A minibinder at the surface of Darcynin 1

The target is Darcynin 1 from Actinomycetes, or possibly one domain of it: MSEIQPQPRFTIFVHLTALPAWLALGRPERQQIIAEHVEPLLERHSAVQVRWFDAEAWAAAPSDVLMATTDDPTAWSDLFEGLRDSPLWSVPYFRVDMVLPTVEDGFADYERRTGQRD

The starting design is a minibinder of 70 residues: MSEEFFQSMVILFNDAARFLRDEYRRNAARGAPGAPYERARFEGQLALYYRFLAARLGEEEAERRLRQFL

Backbone model:
């Protein structure tokens, strides 16, 4: 029944570099860490949709990009704090290179606010 | 820009700057070899935040708000 309308969606891109502790792991160990420590955290913060991209094939840095989408920036803040305590950052397995907040579909939002016609 | 939208962007930029500041401070306090690189990443992140604030609030107000990171 609830329909979330006119609020813009925020998309946060986080550039990550895999660190020696992560690079030393085999694929099964990496998958286990994700399943045990990351996936449950993401499920607890379901107001934030997260996708993880492997960039290593065509970029020396970052090695990975995390894309988080939400209508609620506080939900992202809570998830980000949880990730800080996870093995991803506490070991650490990854380093954050940059965090870039963006607004999805900003042109369409601009048209709605200004009443621009076609 | 609506005030609600602006405050949302401030939350996002502020969290990012705090995160990278804390990483830099932790490594700098230990004298880790990577500290200069972490400083550069933090300063770059802070520059993104500054540009966002200055565009909306002007340079003086942006500087005032970001003083907390110094």

The site combines target strands bearing Phe10, Ile12 and Arg95 through Val103 with helices bearing Pro73, Trp76, Phe80, Arg84 and Trp89. The binder's first helix lays Met9, Leu12, Ala16, Phe19 and Leu20 across this largely nonpolar surface, while its second helix meets the strand around target Val99. All structures and outcomes here come from prediction, and none from measurement. Each mutant is made from and compared with the incumbent, the best design so far.

1. With glutamine 45 to tryptophan, the binder's predicted hold on the target loosens. Gln45, on the second helix, rests against target Val99 and hydrogen bonds to its backbone. The mutant cannot be placed reliably, but a bulky indole probably fits poorly where the slim amide meets the strand.

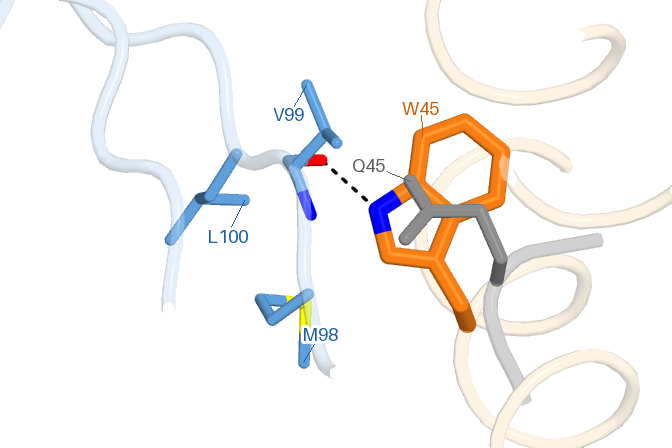
Glutamine 45 to tryptophan, with the old side chain gray, the new one orange, and target Met98, Val99 and Leu100 blue. These views use one predicted model apiece and draw its polar contacts as dashes; the text follows the consensus of the predictions, so the two can differ.

2. Introduced into this binder, glutamine 45 to methionine impairs predicted binding. Met45 lies against target Leu100 instead of Val99, the backbone hydrogen bond is gone, and binder Leu20 loses touch with target Val96. Since methionine is close to glutamine in size, the missing amide is the likely cause.

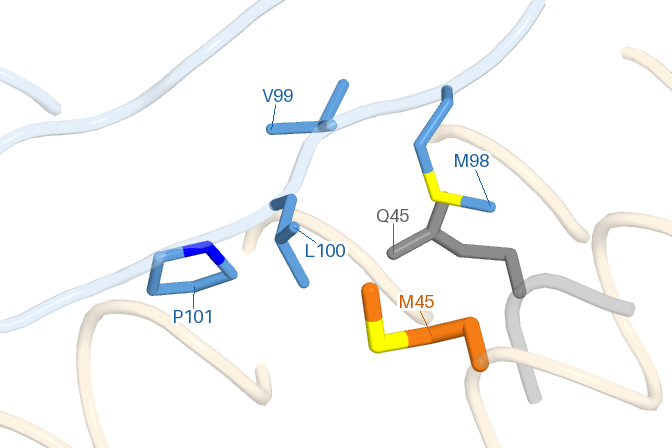
Glutamine 45 to methionine, beside target Met98 through Pro101.

3. The computed outcome for leucine 20 to arginine together with glutamine 45 to arginine is a large loss against the incumbent. The original residues touch target Val96 and Val99, respectively, and the mutant has no dependable bound arrangement. Long, charged side chains plausibly suit these valines poorly, although neither mutation can be blamed alone.

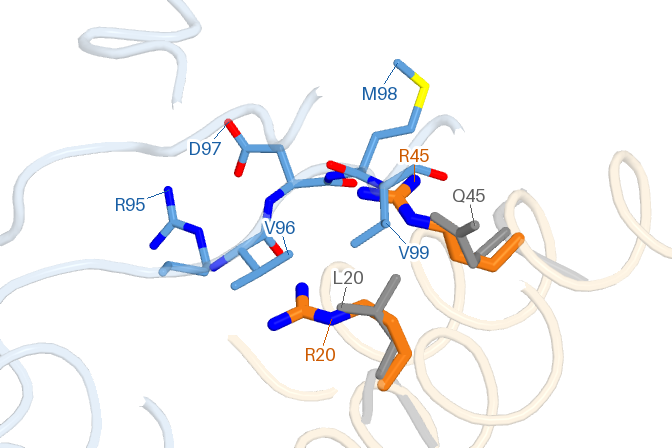
Leucine 20 to arginine and glutamine 45 to arginine, laid onto the earlier design's pose beside target Arg95 through Val99.

4. For engagement of the target, glutamate 4 to glutamine with alanine 16 to tryptophan brings a large predicted loss. In the first helix, Glu4 only grazes target Gln7, whereas Ala16 sits directly on target Val99. The mutant's placement is uncertain. Crowding by tryptophan in a space that held a methyl group is the likelier explanation, though the pair does not isolate it.

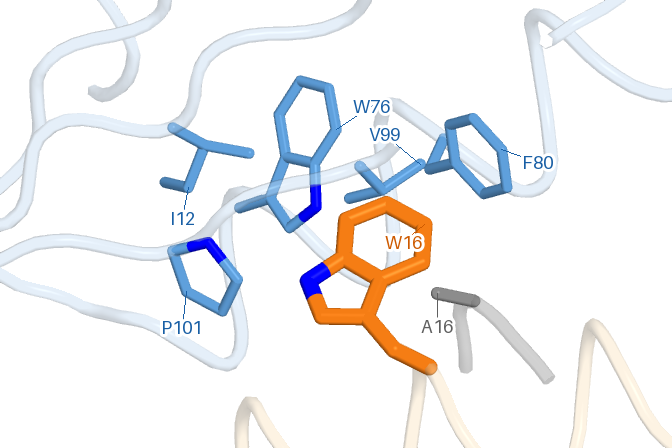
Alanine 16 to tryptophan, among target Ile12, Trp76, Phe80, Val99 and Pro101.

5. With leucine 20 to lysine, the modelled hold loosens. Leu20 offers target Val96 a branched hydrocarbon surface, and no trustworthy contacts emerge for Lys20. The cost of drawing a charge out of water toward a nonpolar partner may be responsible. The starting design remains the incumbent.

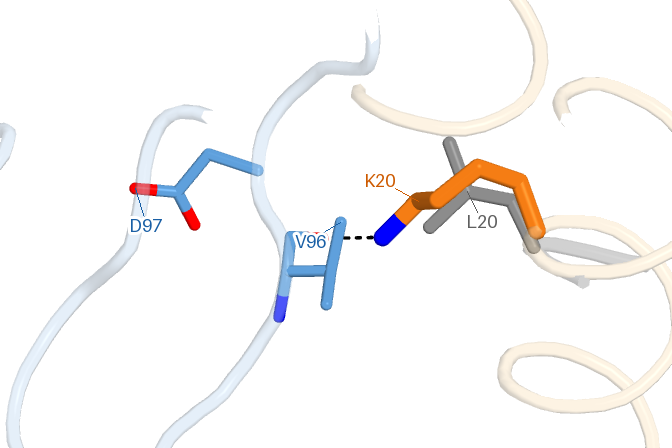
Leucine 20 to lysine, near target Val96 and Asp97.

6. Introduced into the first helix, glutamate 23 to glutamine greatly improves predicted binding. Glu23 has no lasting partner, but Gln23 settles against target Arg95 and Val96 and hydrogen bonds to the Val96 backbone. An amide can donate a hydrogen bond where a carboxylate cannot, and it costs less to remove from water, which may explain the gain. Nearby, binder Tyr37 meets target Arg95, while binder Arg41 leaves that like charge and bonds to the backbone of target Asp97. This mutant becomes the incumbent.

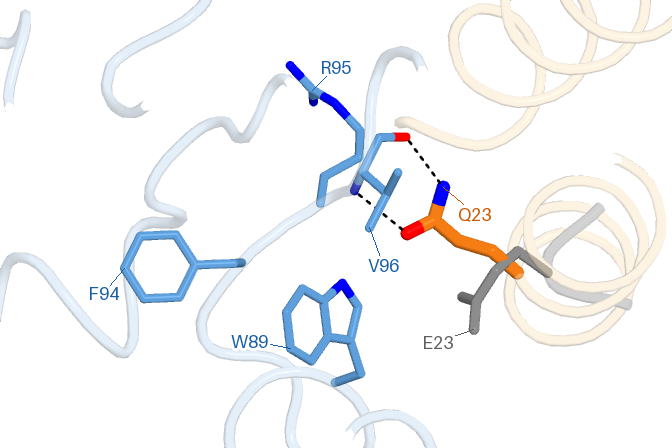
Glutamate 23 to glutamine, with target Trp89, Phe94, Arg95 and Val96.

7. Against the new incumbent, the computed outcome for glutamine 45 to arginine is a large loss. Arg45 merely brushes target Met98, Val99 and Leu100, giving up the bond to the Val99 backbone. New hydrogen bonds from binder Arg30 and Tyr37 evidently do not compensate. As with tryptophan and methionine, the replacement seems unable to reproduce glutamine's combination of reach and polarity.

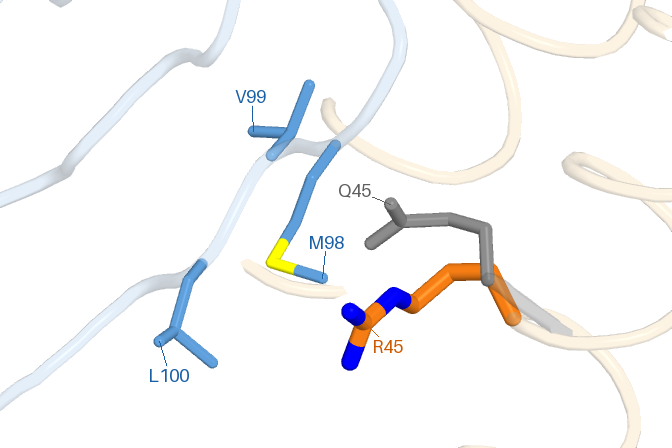
Glutamine 45 to arginine, beside target Met98, Val99 and Leu100.

8. The predicted result of glutamine 23 to tryptophan for engagement of the target is a loss. The indole touches target Trp89, Pro92 and Arg95 but forfeits the bond to the Val96 backbone. Binder Arg41 also loses its backbone bond and returns toward target Arg95. Added surface appears a poor exchange for these directed polar contacts.

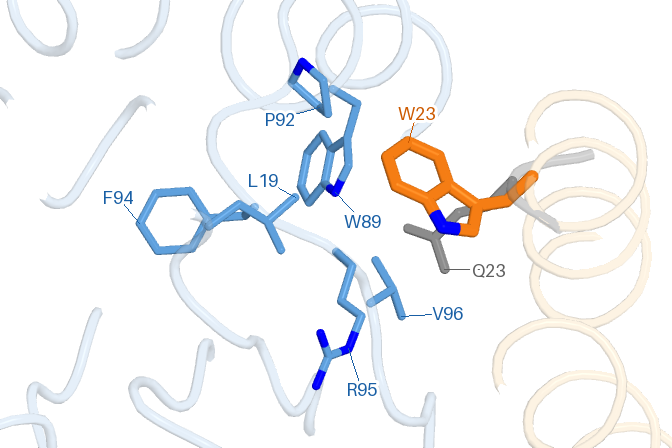
Glutamine 23 to tryptophan, near target Trp89, Pro92, Arg95 and Val96.

9. With alanine 16 to isoleucine, the expected hold loosens sharply. Ile16 keeps target Val99 and adds Pro101, yet binder Leu12 parts from target Ile12, and binder Gln45 no longer rests on Val99. The larger, branched side chain probably props the surfaces apart, a reading consistent with the mutant containing Trp16.

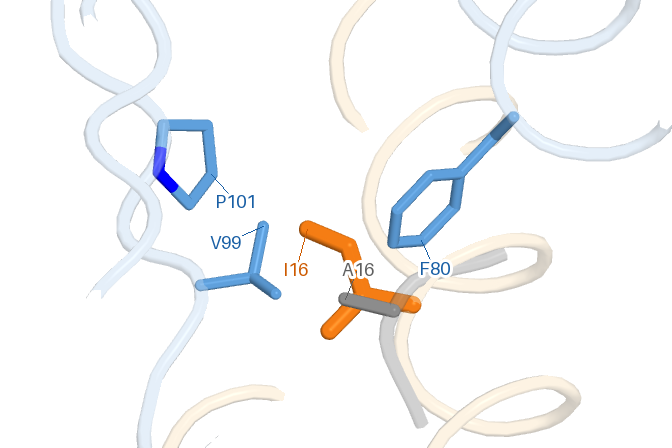
Alanine 16 to isoleucine, with target Phe80, Val99 and Pro101.

10. In this binder, aspartate 22 to isoleucine has no clear effect on predicted binding. Asp22, on the first helix, forms a salt bridge with target Arg84, whereas Ile22 simply leans on it. The ion pair may contribute little once competition from water is counted, or nonpolar contact may replace its contribution. Asp22 stays.

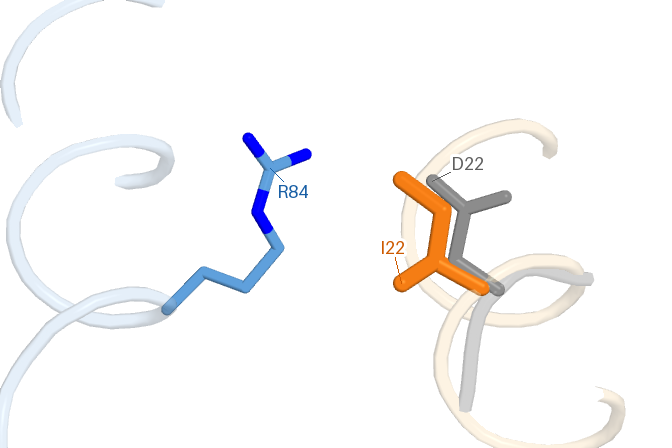
Aspartate 22 to isoleucine, beside target Arg84.

11. The computed outcome for aspartate 15 to leucine, relative to the incumbent, is a wash. This first-helix position trades a hydrogen bond to target Ser77 for close contact with Ser77 and Phe80. At such a border between polar and aromatic surface, the two interactions seem of similar worth. The mutation is not kept.

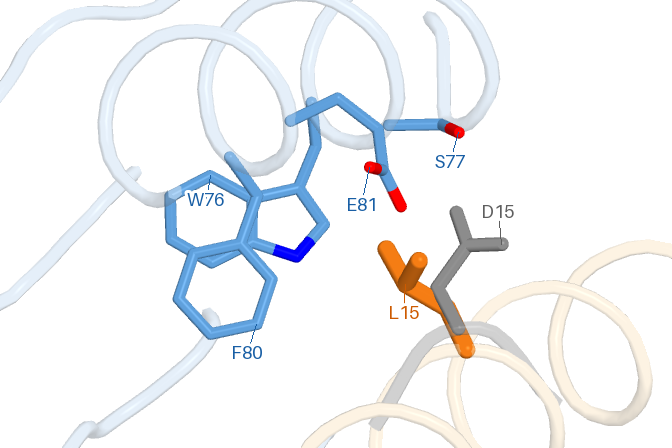
Aspartate 15 to leucine, with target Trp76, Ser77, Phe80 and Glu81.

12. Phenylalanine 19 to isoleucine brings essentially no change in predicted engagement. Phe19 lies among target Phe80, Arg84, Trp89 and Val96. Ile19 keeps Phe80 and Val96, loses the others and reaches Val99, which suggests that an aromatic ring is not required here. The incumbent retains Phe19.

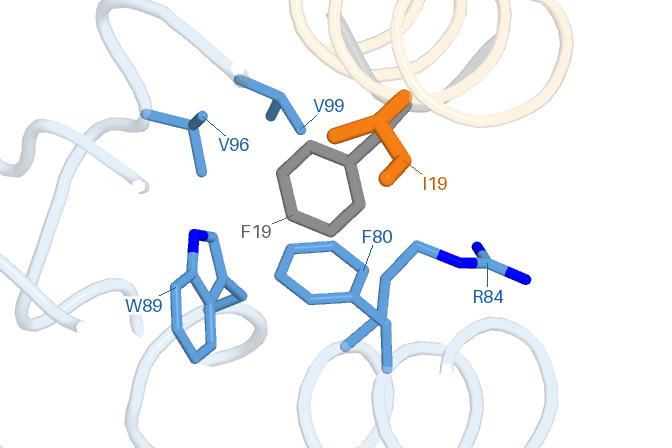
Phenylalanine 19 to isoleucine, among target Phe80, Arg84, Trp89, Val96 and Val99.

13. With glutamine 23 to leucine, the modelled hold loosens greatly. Leu23 touches target Trp89 in place of Arg95 and Val96, and its side chain cannot hydrogen bond. The bond from binder Arg41 to the backbone of target Asp97 disappears too. Taken with glutamate and tryptophan at this position, the result points to a preference for the neutral amide itself.

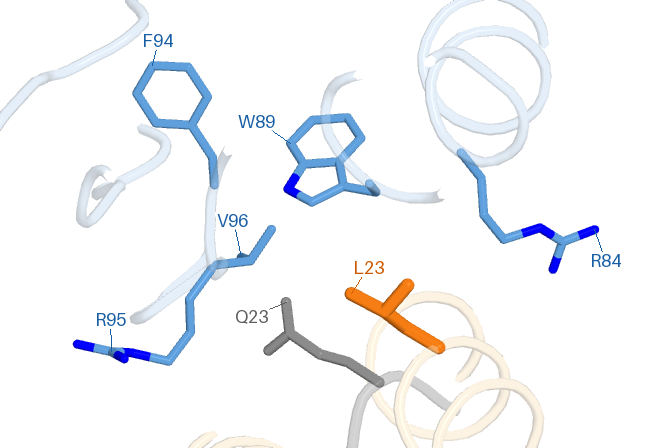
Glutamine 23 to leucine, near target Trp89, Arg95 and Val96.

14. Introduced near the start of the first helix, phenylalanine 5 to aspartate improves predicted binding. Phe5 lies on target Phe10 and Val103, whereas Asp5 meets target Arg9 in a salt bridge, despite the like charge of target Asp109 nearby. Binder Met9 also gains contact with target Thr102. At this end of the site, a complementary charge seems worth more than a ring. The mutant becomes the incumbent, carrying Asp5 and Gln23.

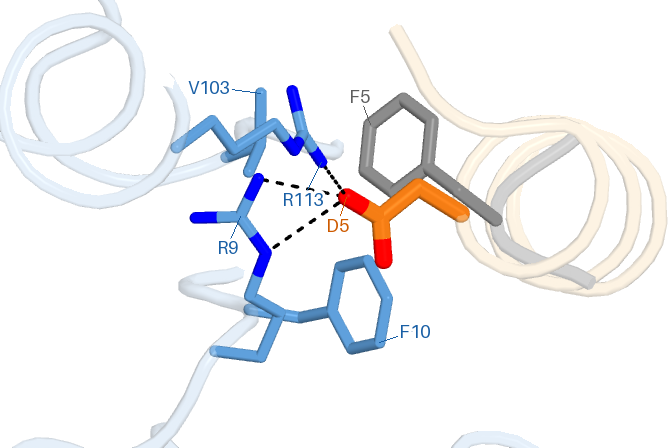
Phenylalanine 5 to aspartate, with target Arg9, Phe10, Val103 and Arg113.

15. The computed outcome for aspartate 15 to threonine together with arginine 41 to leucine is a gain over the incumbent. Thr15, with both a hydroxyl and a methyl group, keeps the hydrogen bond to target Ser77 and adds contact with Phe80. On the second helix, Leu41 retains contact with target Asp97 and reaches Arg95 without bringing a positive charge to it. Elsewhere, binder Arg18 pairs with target Glu81 and binder Arg30 bonds to the backbone of target Ser90, although binder Arg26 nears the like charge of target Arg84. Either mutation or both may be responsible, and both are carried forward.

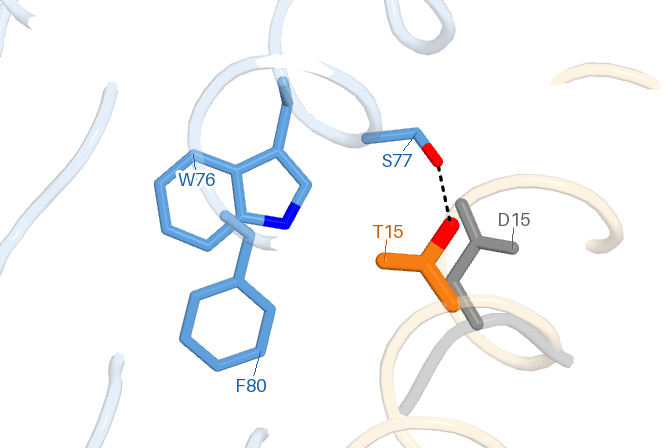
Aspartate 15 to threonine, beside target Trp76, Ser77 and Phe80.

16. Serine 8 to glycine with phenylalanine 19 to histidine leaves predicted engagement about the same. Gly8, in the first helix, nearly loses the contact serine makes with target Phe10 and Pro73. His19 keeps the phenyl ring's neighbours and adds a hydrogen bond to target Trp89. The mutations may each be neutral or may offset one another, and neither is kept.

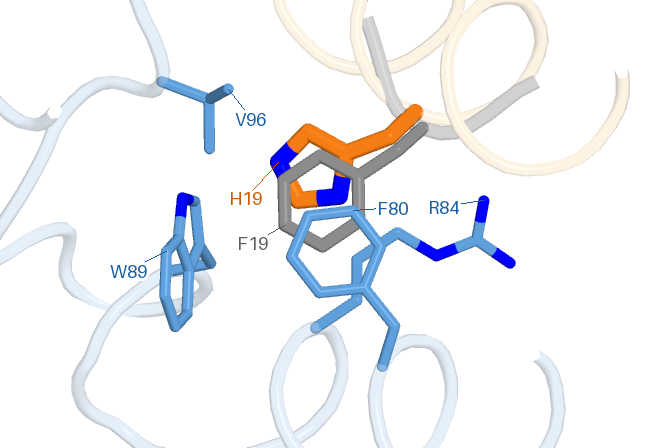
Phenylalanine 19 to histidine, among target Phe80, Arg84, Trp89 and Val96.

17. With leucine 12 to phenylalanine, the predicted hold is essentially unchanged. Phe12 preserves leucine's contacts with target Phe10, Ile12, Pro73, Trp76 and Pro101 and extends to Thr70. This nonpolar patch apparently accepts the ring but is already well served by leucine, which stays.

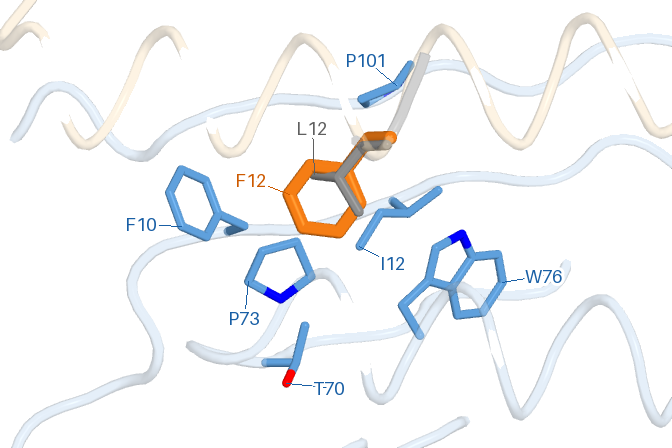
Leucine 12 to phenylalanine, among target Phe10, Ile12, Thr70, Pro73, Trp76 and Pro101.

The best design overall is mutant 15, which is predicted to bind far better than the start and has a confidently modelled interface. It carries phenylalanine 5 to aspartate, aspartate 15 to threonine, glutamate 23 to glutamine and arginine 41 to leucine.

Its sequence is: MSEEDFQSMVILFNTAARFLRDQYRRNAARGAPGAPYERALFEGQLALYYRFLAARLGEEEAERRLRQFL

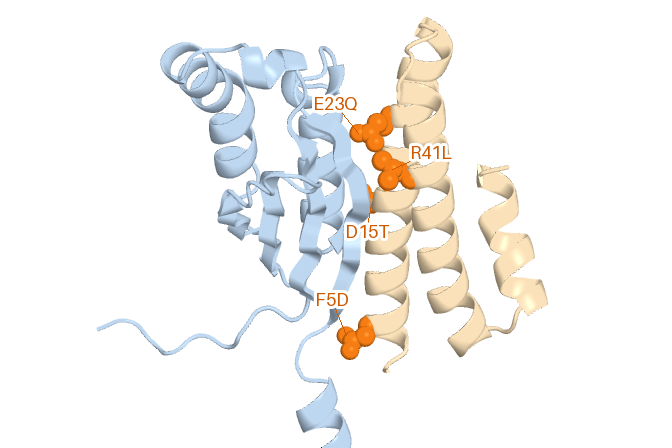
The whole final complex, with the target pale blue, the binder pale orange and the side chains that differ from the start as orange spheres.

For this target, the predictions favor a closely fitting nonpolar face secured by hydrogen bonds to the strand backbone. Glutamines at binder positions 23 and 45 supply those bonds, to target Val96 and Val99, and every alternative tried fares worse. The face itself calls for a sizeable nonpolar residue at 12, a small alanine at 16 and leucine at 20, while position 19 accepts phenylalanine or isoleucine.

Around this core, the predictions favor aspartate at binder position 5, opposite target Arg9, and threonine at 15 combined with leucine at 41. The salt bridge from position 22 appears replaceable. They argue against bulk at 16, positive charge at 20, and exchanging either glutamine for a nonpolar or charged side chain, even one that finds new contacts.